# Reshaping a nanobody interface with an MxaD family protein

The target was an MxaD family protein from a Cellvibrionales bacterium. Its site comprised a methionine-rich helix and neighbouring loops, largely hydrophobic with scattered acidic residues.

Target sequence: MVELTVIRNISASIDTVWAVLDDYGNLSWIPGADNVEVIGEGVGMTRRLHMPGLDSPIDETLTAKDIAAKTFSYTIPKNAVIPFDDYNATVSVTGDGGSATVNWYCSFDQGDVPEADAKSMIEGSYTMMLDALADKLEA

Starting nanobody: QVQLVESGGGLVQAGDSLRLSCAASGRDLIPFAMGWFRQAPGKERERVASIRWVDDTADYADSVKGRFTISRDNAKRTLYLQMNTLKPEDTAVYYCAAIYFHGGEYWGQGTQVTVSS

Co-folded model of the target and the binder:
Amino acid sequence: MVELTVIRNISASIDTVWAVLDDYGNLSWIPGADNVEVIGEGVGMTRRLHMPGLDSPIDETLTAKDIAAKTFSYTIPKNAVIPFDDYNATVSVTGDGGSATVNWYCSFDQGDVPEADAKSMIEGSYTMMLDALADKLEA
Amino acid sequence: QVQLVESGGGLVQAGDSLRLSCAASGRDLIPFAMGWFRQAPGKERERVASIRWVDDTADYADSVKGRFTISRDNAKRTLYLQMNTLKPEDTAVYYCAAIYFHGGEYWGQGTQVTVSS
């Protein structure tokens, strides 16, 4: 069981940052992430990612959303490609004046992957995404 | 952001070997996977080989199994593709890609490999 959090401050309003993240099926703000199917709507909806080099897509299913608190949670169901089980993530946006802070938390069972390596891979991906979000919104 | 630059392509004869390199620069972000892809004229891009970064699990297209080997050197931030026993069917532009969790990806500009009979 691994837990980690990546935190990023973005020089934009809470509502501006939340508006991008709230649109769960739209990952166009992530470089290269443009082969995404959206299945369903609201809690229970799935964004299905078709990534290069993978024979099977990866599903990310929205499990909770609280618009007033500006938070949502999602899972990645068991699949043939990702070596992690029980992946659960929670994204929240808080703010202070003209800026917003994104908190991207997850927990998962890393299986046979060393904990440090599993953490580094997820941190790299979250950092990549949050840098892209900041680049989009701070320009 | 991460930048990828391929090198090592060229014109060779059937049966020859080549080694492609993909040098990463910019942000040192650990990807989920990296891979080599190729596109021949008039064809769709296809996966050649990929390596899952956390455990070095490699996967190969059937057409290259036993001939091609993917590897990496983390100290040099470089991905390699060793291509042995090349065939005219291997002629293509070869691309390196870094793939991140949640679908982010960066691509190189490609390197041409031409195998003459």

All structures and outcomes here were computed, and no binding was measured. Numbering ran sequentially along each chain, not by an antibody scheme. Each step made replacements in the reference, the best binder so far.

## The helix and its neighbouring loops

Step 1 combined R27K, F32Y and R52M. Binder Arg27 had formed a salt bridge with target Asp131, Phe32 had touched target Leu54, Val81, Ile82 and Met121, and Arg52 had hydrogen-bonded to the Val81 backbone. The set was predicted to be neutral and was not kept. Lys27 preserved the bridge, Tyr32 touched only Val81 and Met52 disengaged; a new backbone bond to target Ala33 perhaps compensated.

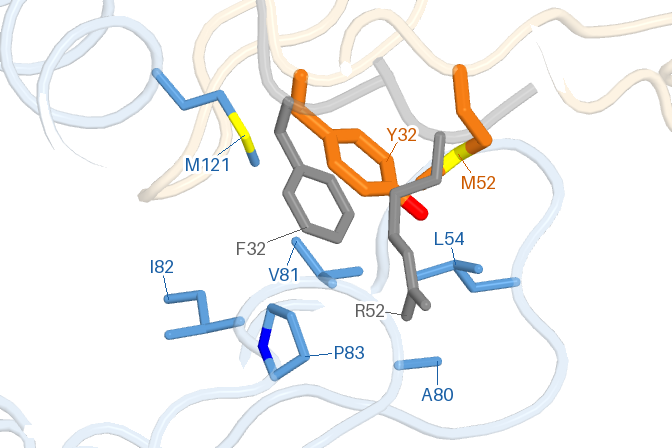
F32Y and R52M near target Val81 and Ile82, with old side chains gray, new ones orange and target residues blue. Here and below, any dashes link polar atoms that lie close in one sampled model; the discussion ignores those that don't recur across predictions.

Step 2 tried R27H, F101L and Y106F. Binder Arg27 had paired with target Asp131, Phe101 had occupied a target pocket including Ile82, Tyr87 and Ile122, and Tyr106 had touched target Met128. Predicted binding was weaker. His27 lost the salt bridge and Leu101 left much of the pocket, probably outweighing Phe106's added contact with target Pro31.

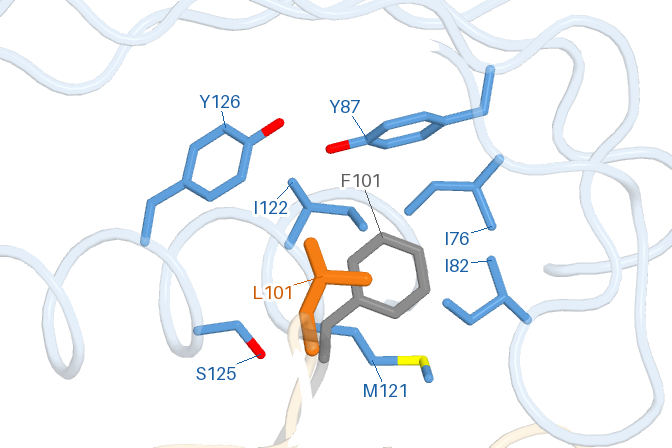
F101L among target Ile82, Tyr87 and Ile122.

Step 3 made F32M, R52Y and I99F. Binder Phe32 and Arg52 had shared target Val81, while Ile99 had rested against target Met51 and Pro52. These were predicted to be deleterious. All three new residues made contact, but backbone hydrogen bonds to target Val81 and Gly53 disappeared, a possible cause.

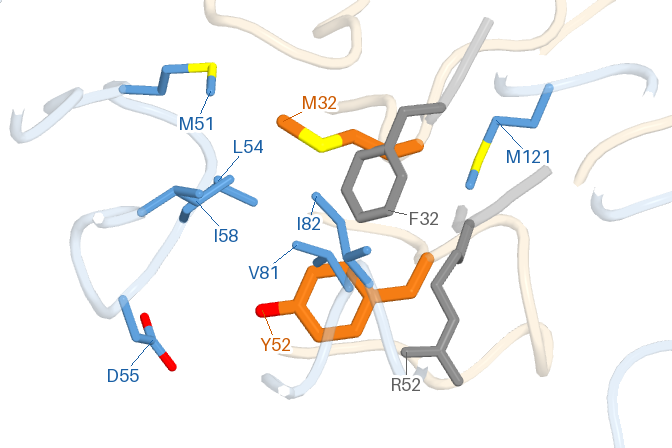
F32M and R52Y beside target Leu54 and Val81.

Step 4 paired V54A with H102G. Binder Val54 had touched target Val113 and Met121, and His102 had hydrogen-bonded to target Tyr74. Predicted binding weakened. Ala54 met target Pro83 instead and Gly102 made only glancing contact, suggesting uncompensated loss of packing.

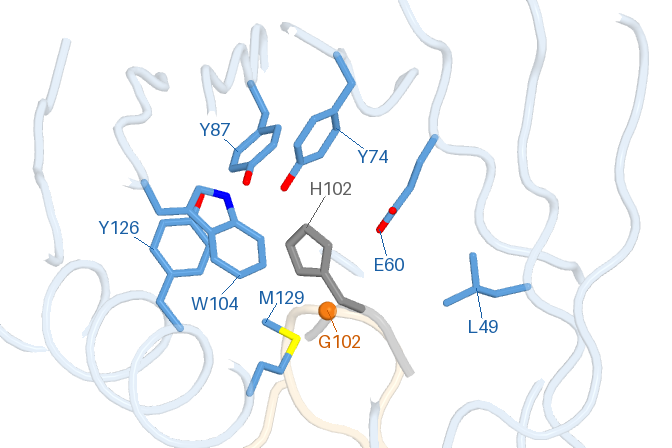
H102G near target Glu60, Tyr74 and Tyr126.

Step 5 introduced R52Q, V54M and G104Q. Binder Arg52 had bonded to target Val81, Val54 had touched target Val113, and Gly104 had skimmed target Pro31. Predicted binding was much weaker. Met54 and Gln104 gained contacts, but Gln52 lost the Val81 bond and binder Glu105 lost its backbone bond to target Pro31. Replacing glycine may have distorted CDR3.

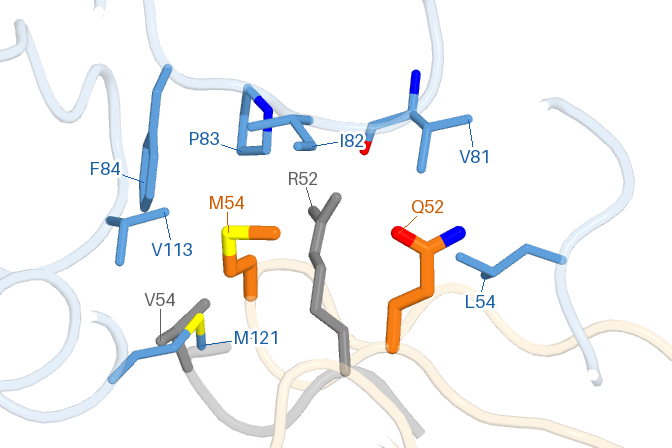
V54M and R52Q near target Val81, Pro83 and Val113.

Step 6 tested I30M, S50D and V54Q. Binder Ile30 had touched target Ser120 and Met121, Ser50 had grazed target Gly53, and Val54 had met target Val113 and Met121. The predicted effect was neutral, so the starting design remained the reference. Met30 and Asp50 reproduced the old contacts and Gln54 retained Val113, suggesting tolerant positions.

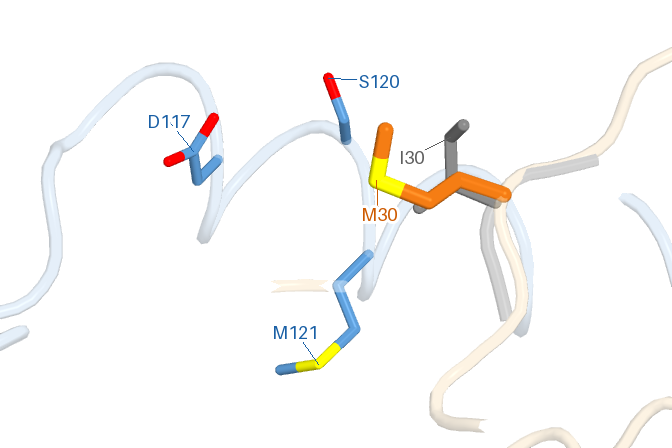
I30M beside target Ser120 and Met121.

## CDR3 and the hydrophobic pocket

Step 7 combined F101L, H102F and E105K. Binder Phe101 had occupied the pocket, His102 had lain against target Glu60 and Tyr74, and Glu105 had bonded to target Pro31. The set was predicted to be beneficial and became the reference. Phe102 took over the pocket, Leu101 kept the backbone bond to target Ser125, and Lys105 added a salt bridge to target Asp34. Repacking and charge pairing may both have helped.

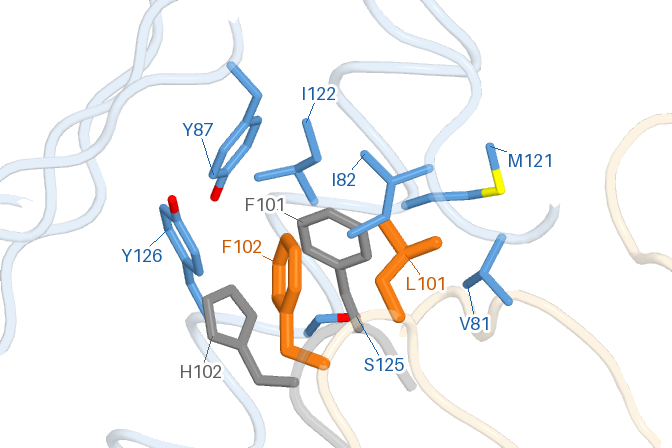
H102F and F101L among target Ile82, Tyr87 and Tyr126.

Step 8 made L29R, L101M and F102Y. Binder Leu29 had touched target Thr127 and Met128, Leu101 had touched target Met121 and Ile122, and Phe102 had filled the pocket. Predicted binding fell sharply. The binder shifted, Met101 lost its packing, Arg29 met target Gly124, and the bridge to target Asp131 broke. Tyr102 bonded to target Glu60, its hydroxyl perhaps unsuited to the nonpolar pocket.

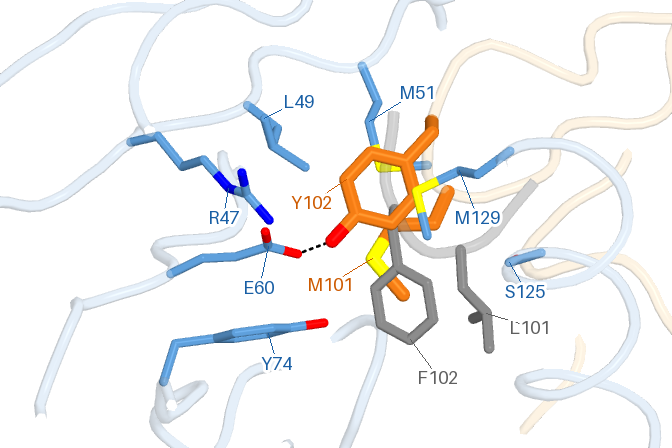
F102Y and L101M near target Glu60, Ser125 and Met129.

Step 9 tried Y100S, F102G and Y106W. Binder Tyr100 had lain along the target helix, Phe102 in the pocket, and Tyr106 against target Pro31 and Met128. Predicted binding was stronger, and all three were carried forward. Ser100 retained target Ser125, Gly102 hardly touched anything, and Trp106 added target Met129. The larger indole may have helped, but the contacts did not explain why Phe102 was dispensable.

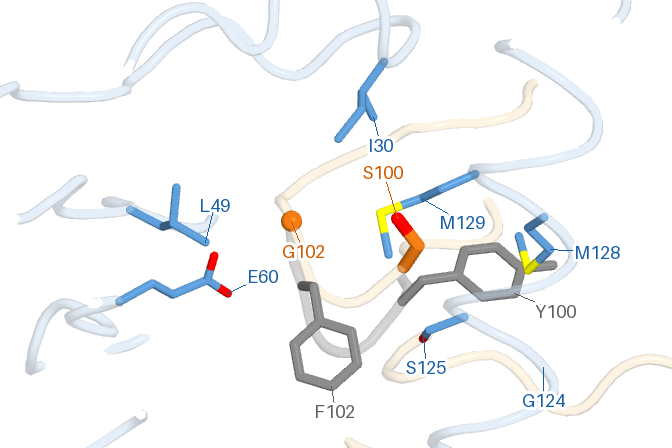
F102G and Y100S near target Ser125, Met128 and Met129.

## CDR1, CDR2 and the pocket rim

Step 10 paired D28N with F32L. Binder Asp28 had lacked a stable partner, while Phe32 had touched target Met51, Leu54, Val81 and Met121. The pair was predicted to be beneficial and entered the reference. Asn28 stayed free, Leu32 met target Val81, Ile82 and Met121, and binder Leu101 gained target Ile122 and Tyr126. A smaller neighbour possibly let Leu101 settle, though neither replacement was tested alone.

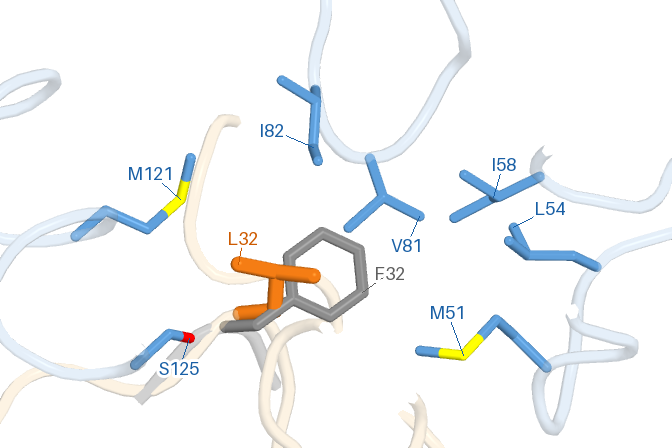
F32L among target Val81, Ile82 and Met121.

Step 11 introduced L29Q, P31L and D59N. Binder Leu29 had touched target Thr127 and Met128, binder Pro31 had grazed the helix, and Asp59 had met target Gly53. The set was predicted to be strongly deleterious. Asn59 retained Gly53, but Leu31 pressed against the helix and Gln29 nearly detached. Losing the rigid proline may have reshaped CDR1.

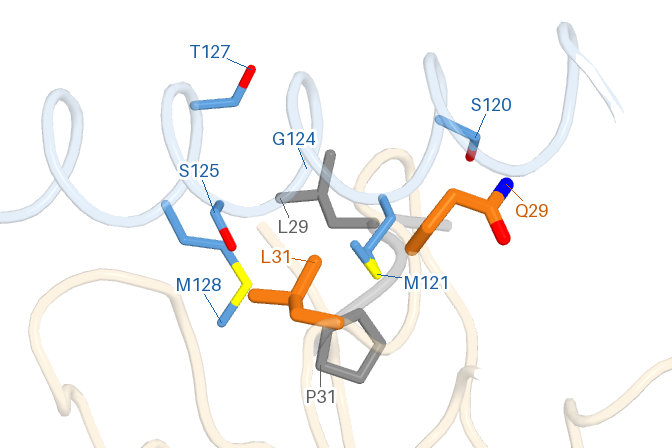
P31L and L29Q along target Gly124, Thr127 and Met128.

Step 12 made S50L and I99F. Binder Ser50 had skimmed target Pro52 and Gly53, and Ile99 had rested on Pro52. Much weaker binding was predicted. Leu50 met Gly53 and Phe99 kept Pro52, while binder Arg47 and Asp59 lost contacts with that loop, suggesting crowding.

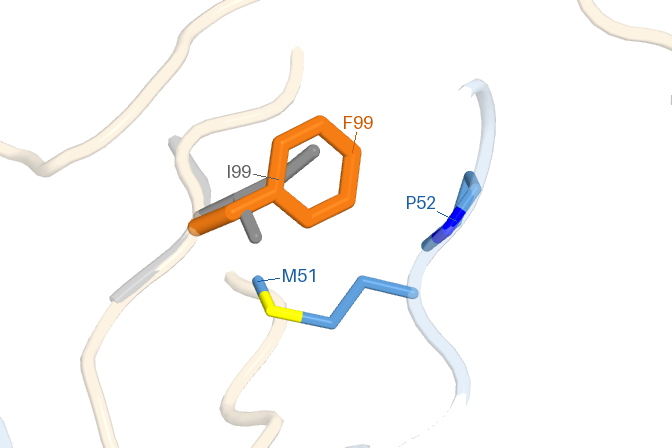
I99F beside target Met51 and Pro52.

Step 13 tested L29Q with W53V. Binder Leu29 had touched target Thr127 and Met128, and Trp53 had touched target Met121. Predicted binding was essentially unchanged, and the reference stood. Both new residues preserved those contacts, and Gln29 hydrogen-bonded to target Asp131. Glutamine alone therefore seemed unlikely to explain step 11.

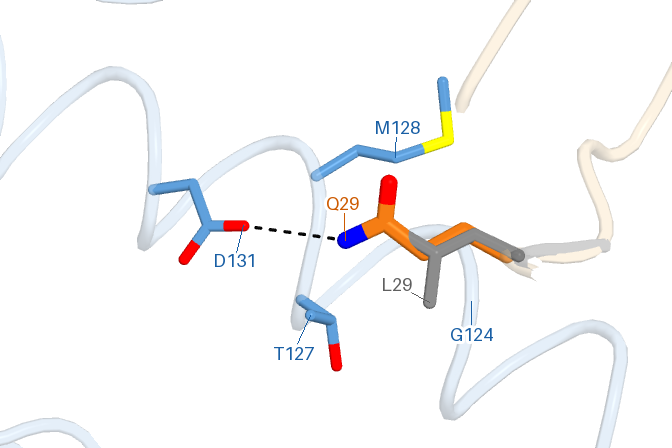
L29Q near target Thr127, Met128 and Asp131.

## CDR3 and CDR1 along the helix

Step 14 combined L29I, S100H and G104Q. Binder Leu29 had touched target Thr127 and Met128, Ser100 had met target Ser125, and Gly104 had skimmed the target's Pro31 loop. Predicted binding was weaker. All three new residues reached Met128, but contacts with target Pro52 were lost. As in step 5, glutamine at 104 may have displaced CDR3.

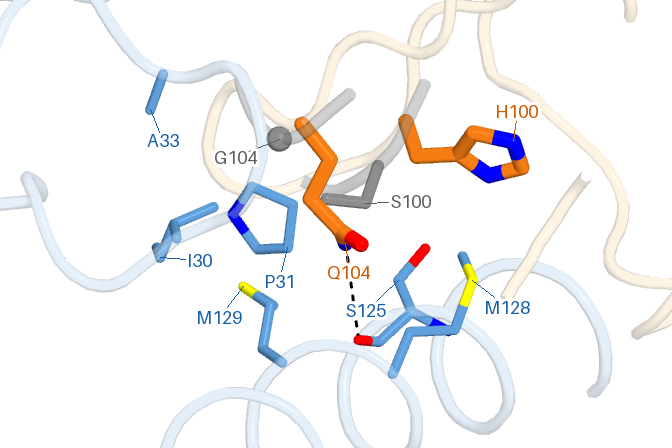
G104Q and S100H near target Ile30, Ser125 and Met128.

Step 15 paired L32V with L101R. Binder Leu32 had touched target Val81, Ile82 and Met121, while Leu101 had occupied the pocket and bonded to target Ser125. The pair was predicted to be highly deleterious. Val32 lost Ile82, and Arg101 formed a salt bridge with target Glu60 but lost the Ser125 bond. Burying a charge probably cost more than the bridge returned.

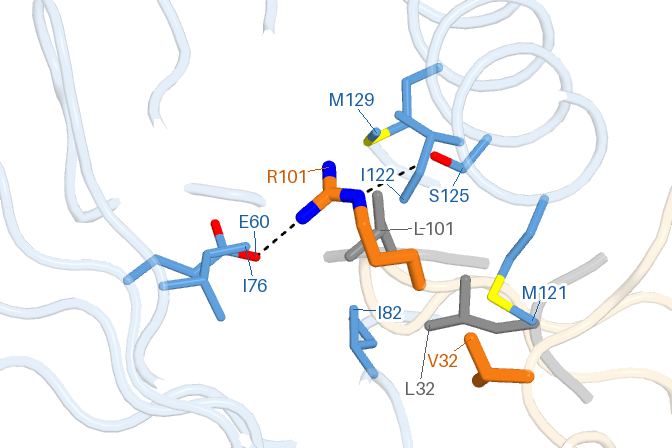
L101R and L32V near target Glu60, Ile82 and Ile122.

Step 16 tried I30T, L101W and K105Q. Binder Ile30 had touched target Ser120 and Met121, Leu101 had filled the pocket, and Lys105 had paired with target Asp34. Weaker binding was predicted. Thr30 and Trp101 hydrogen-bonded to target Ser120 and Tyr87 respectively, but the lost Asp34 bridge or tryptophan's bulk may have outweighed this.

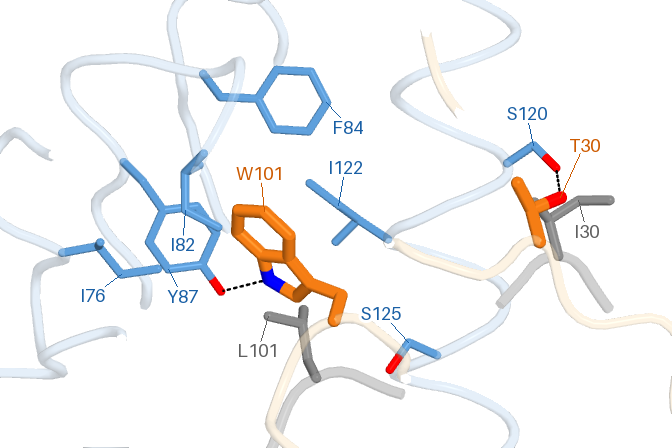
L101W and I30T near target Tyr87, Ser120 and Ile122.

## The whole interface

The best design came from step 10 and carried D28N, F32L, Y100S, F101L, H102G, E105K and Y106W. Its interface was confidently modelled, and its predicted binding was much stronger than the starting nanobody's.

Final nanobody: QVQLVESGGGLVQAGDSLRLSCAASGRNLIPLAMGWFRQAPGKERERVASIRWVDDTADYADSVKGRFTISRDNAKRTLYLQMNTLKPEDTAVYYCAAISLGGGKWWGQGTQVTVSS

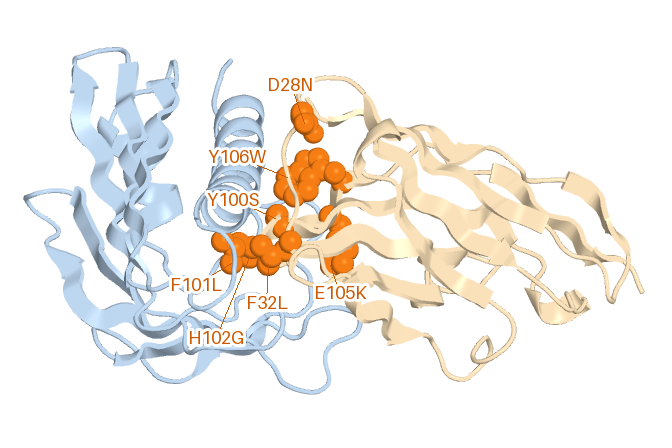
The final complex, with the target pale blue, the binder pale orange and changed side chains as orange spheres.

Because replacements came in groups, preferences at single positions remained inferences. The predictions favored a hydrophobic centre on the binder: Leu101 in the pocket with its backbone bonded to target Ser125, Leu32 against target Val81, Ile82 and Met121, and Trp106 over target Met128 and Met129. At the edges, they favored positive residues at binder positions 27 and 105, facing target Asp131 and Asp34. Small residues suited 100 and 102 alongside Leu101 and Trp106, although Gly102 had accompanied weaker predicted binding in the starting background.

The predictions disfavored combinations that put arginine at binder position 101 or tyrosine at 102, replaced binder Pro31 or Gly104, or added bulky hydrophobic groups at 50 and 99 against the target's Pro52 loop.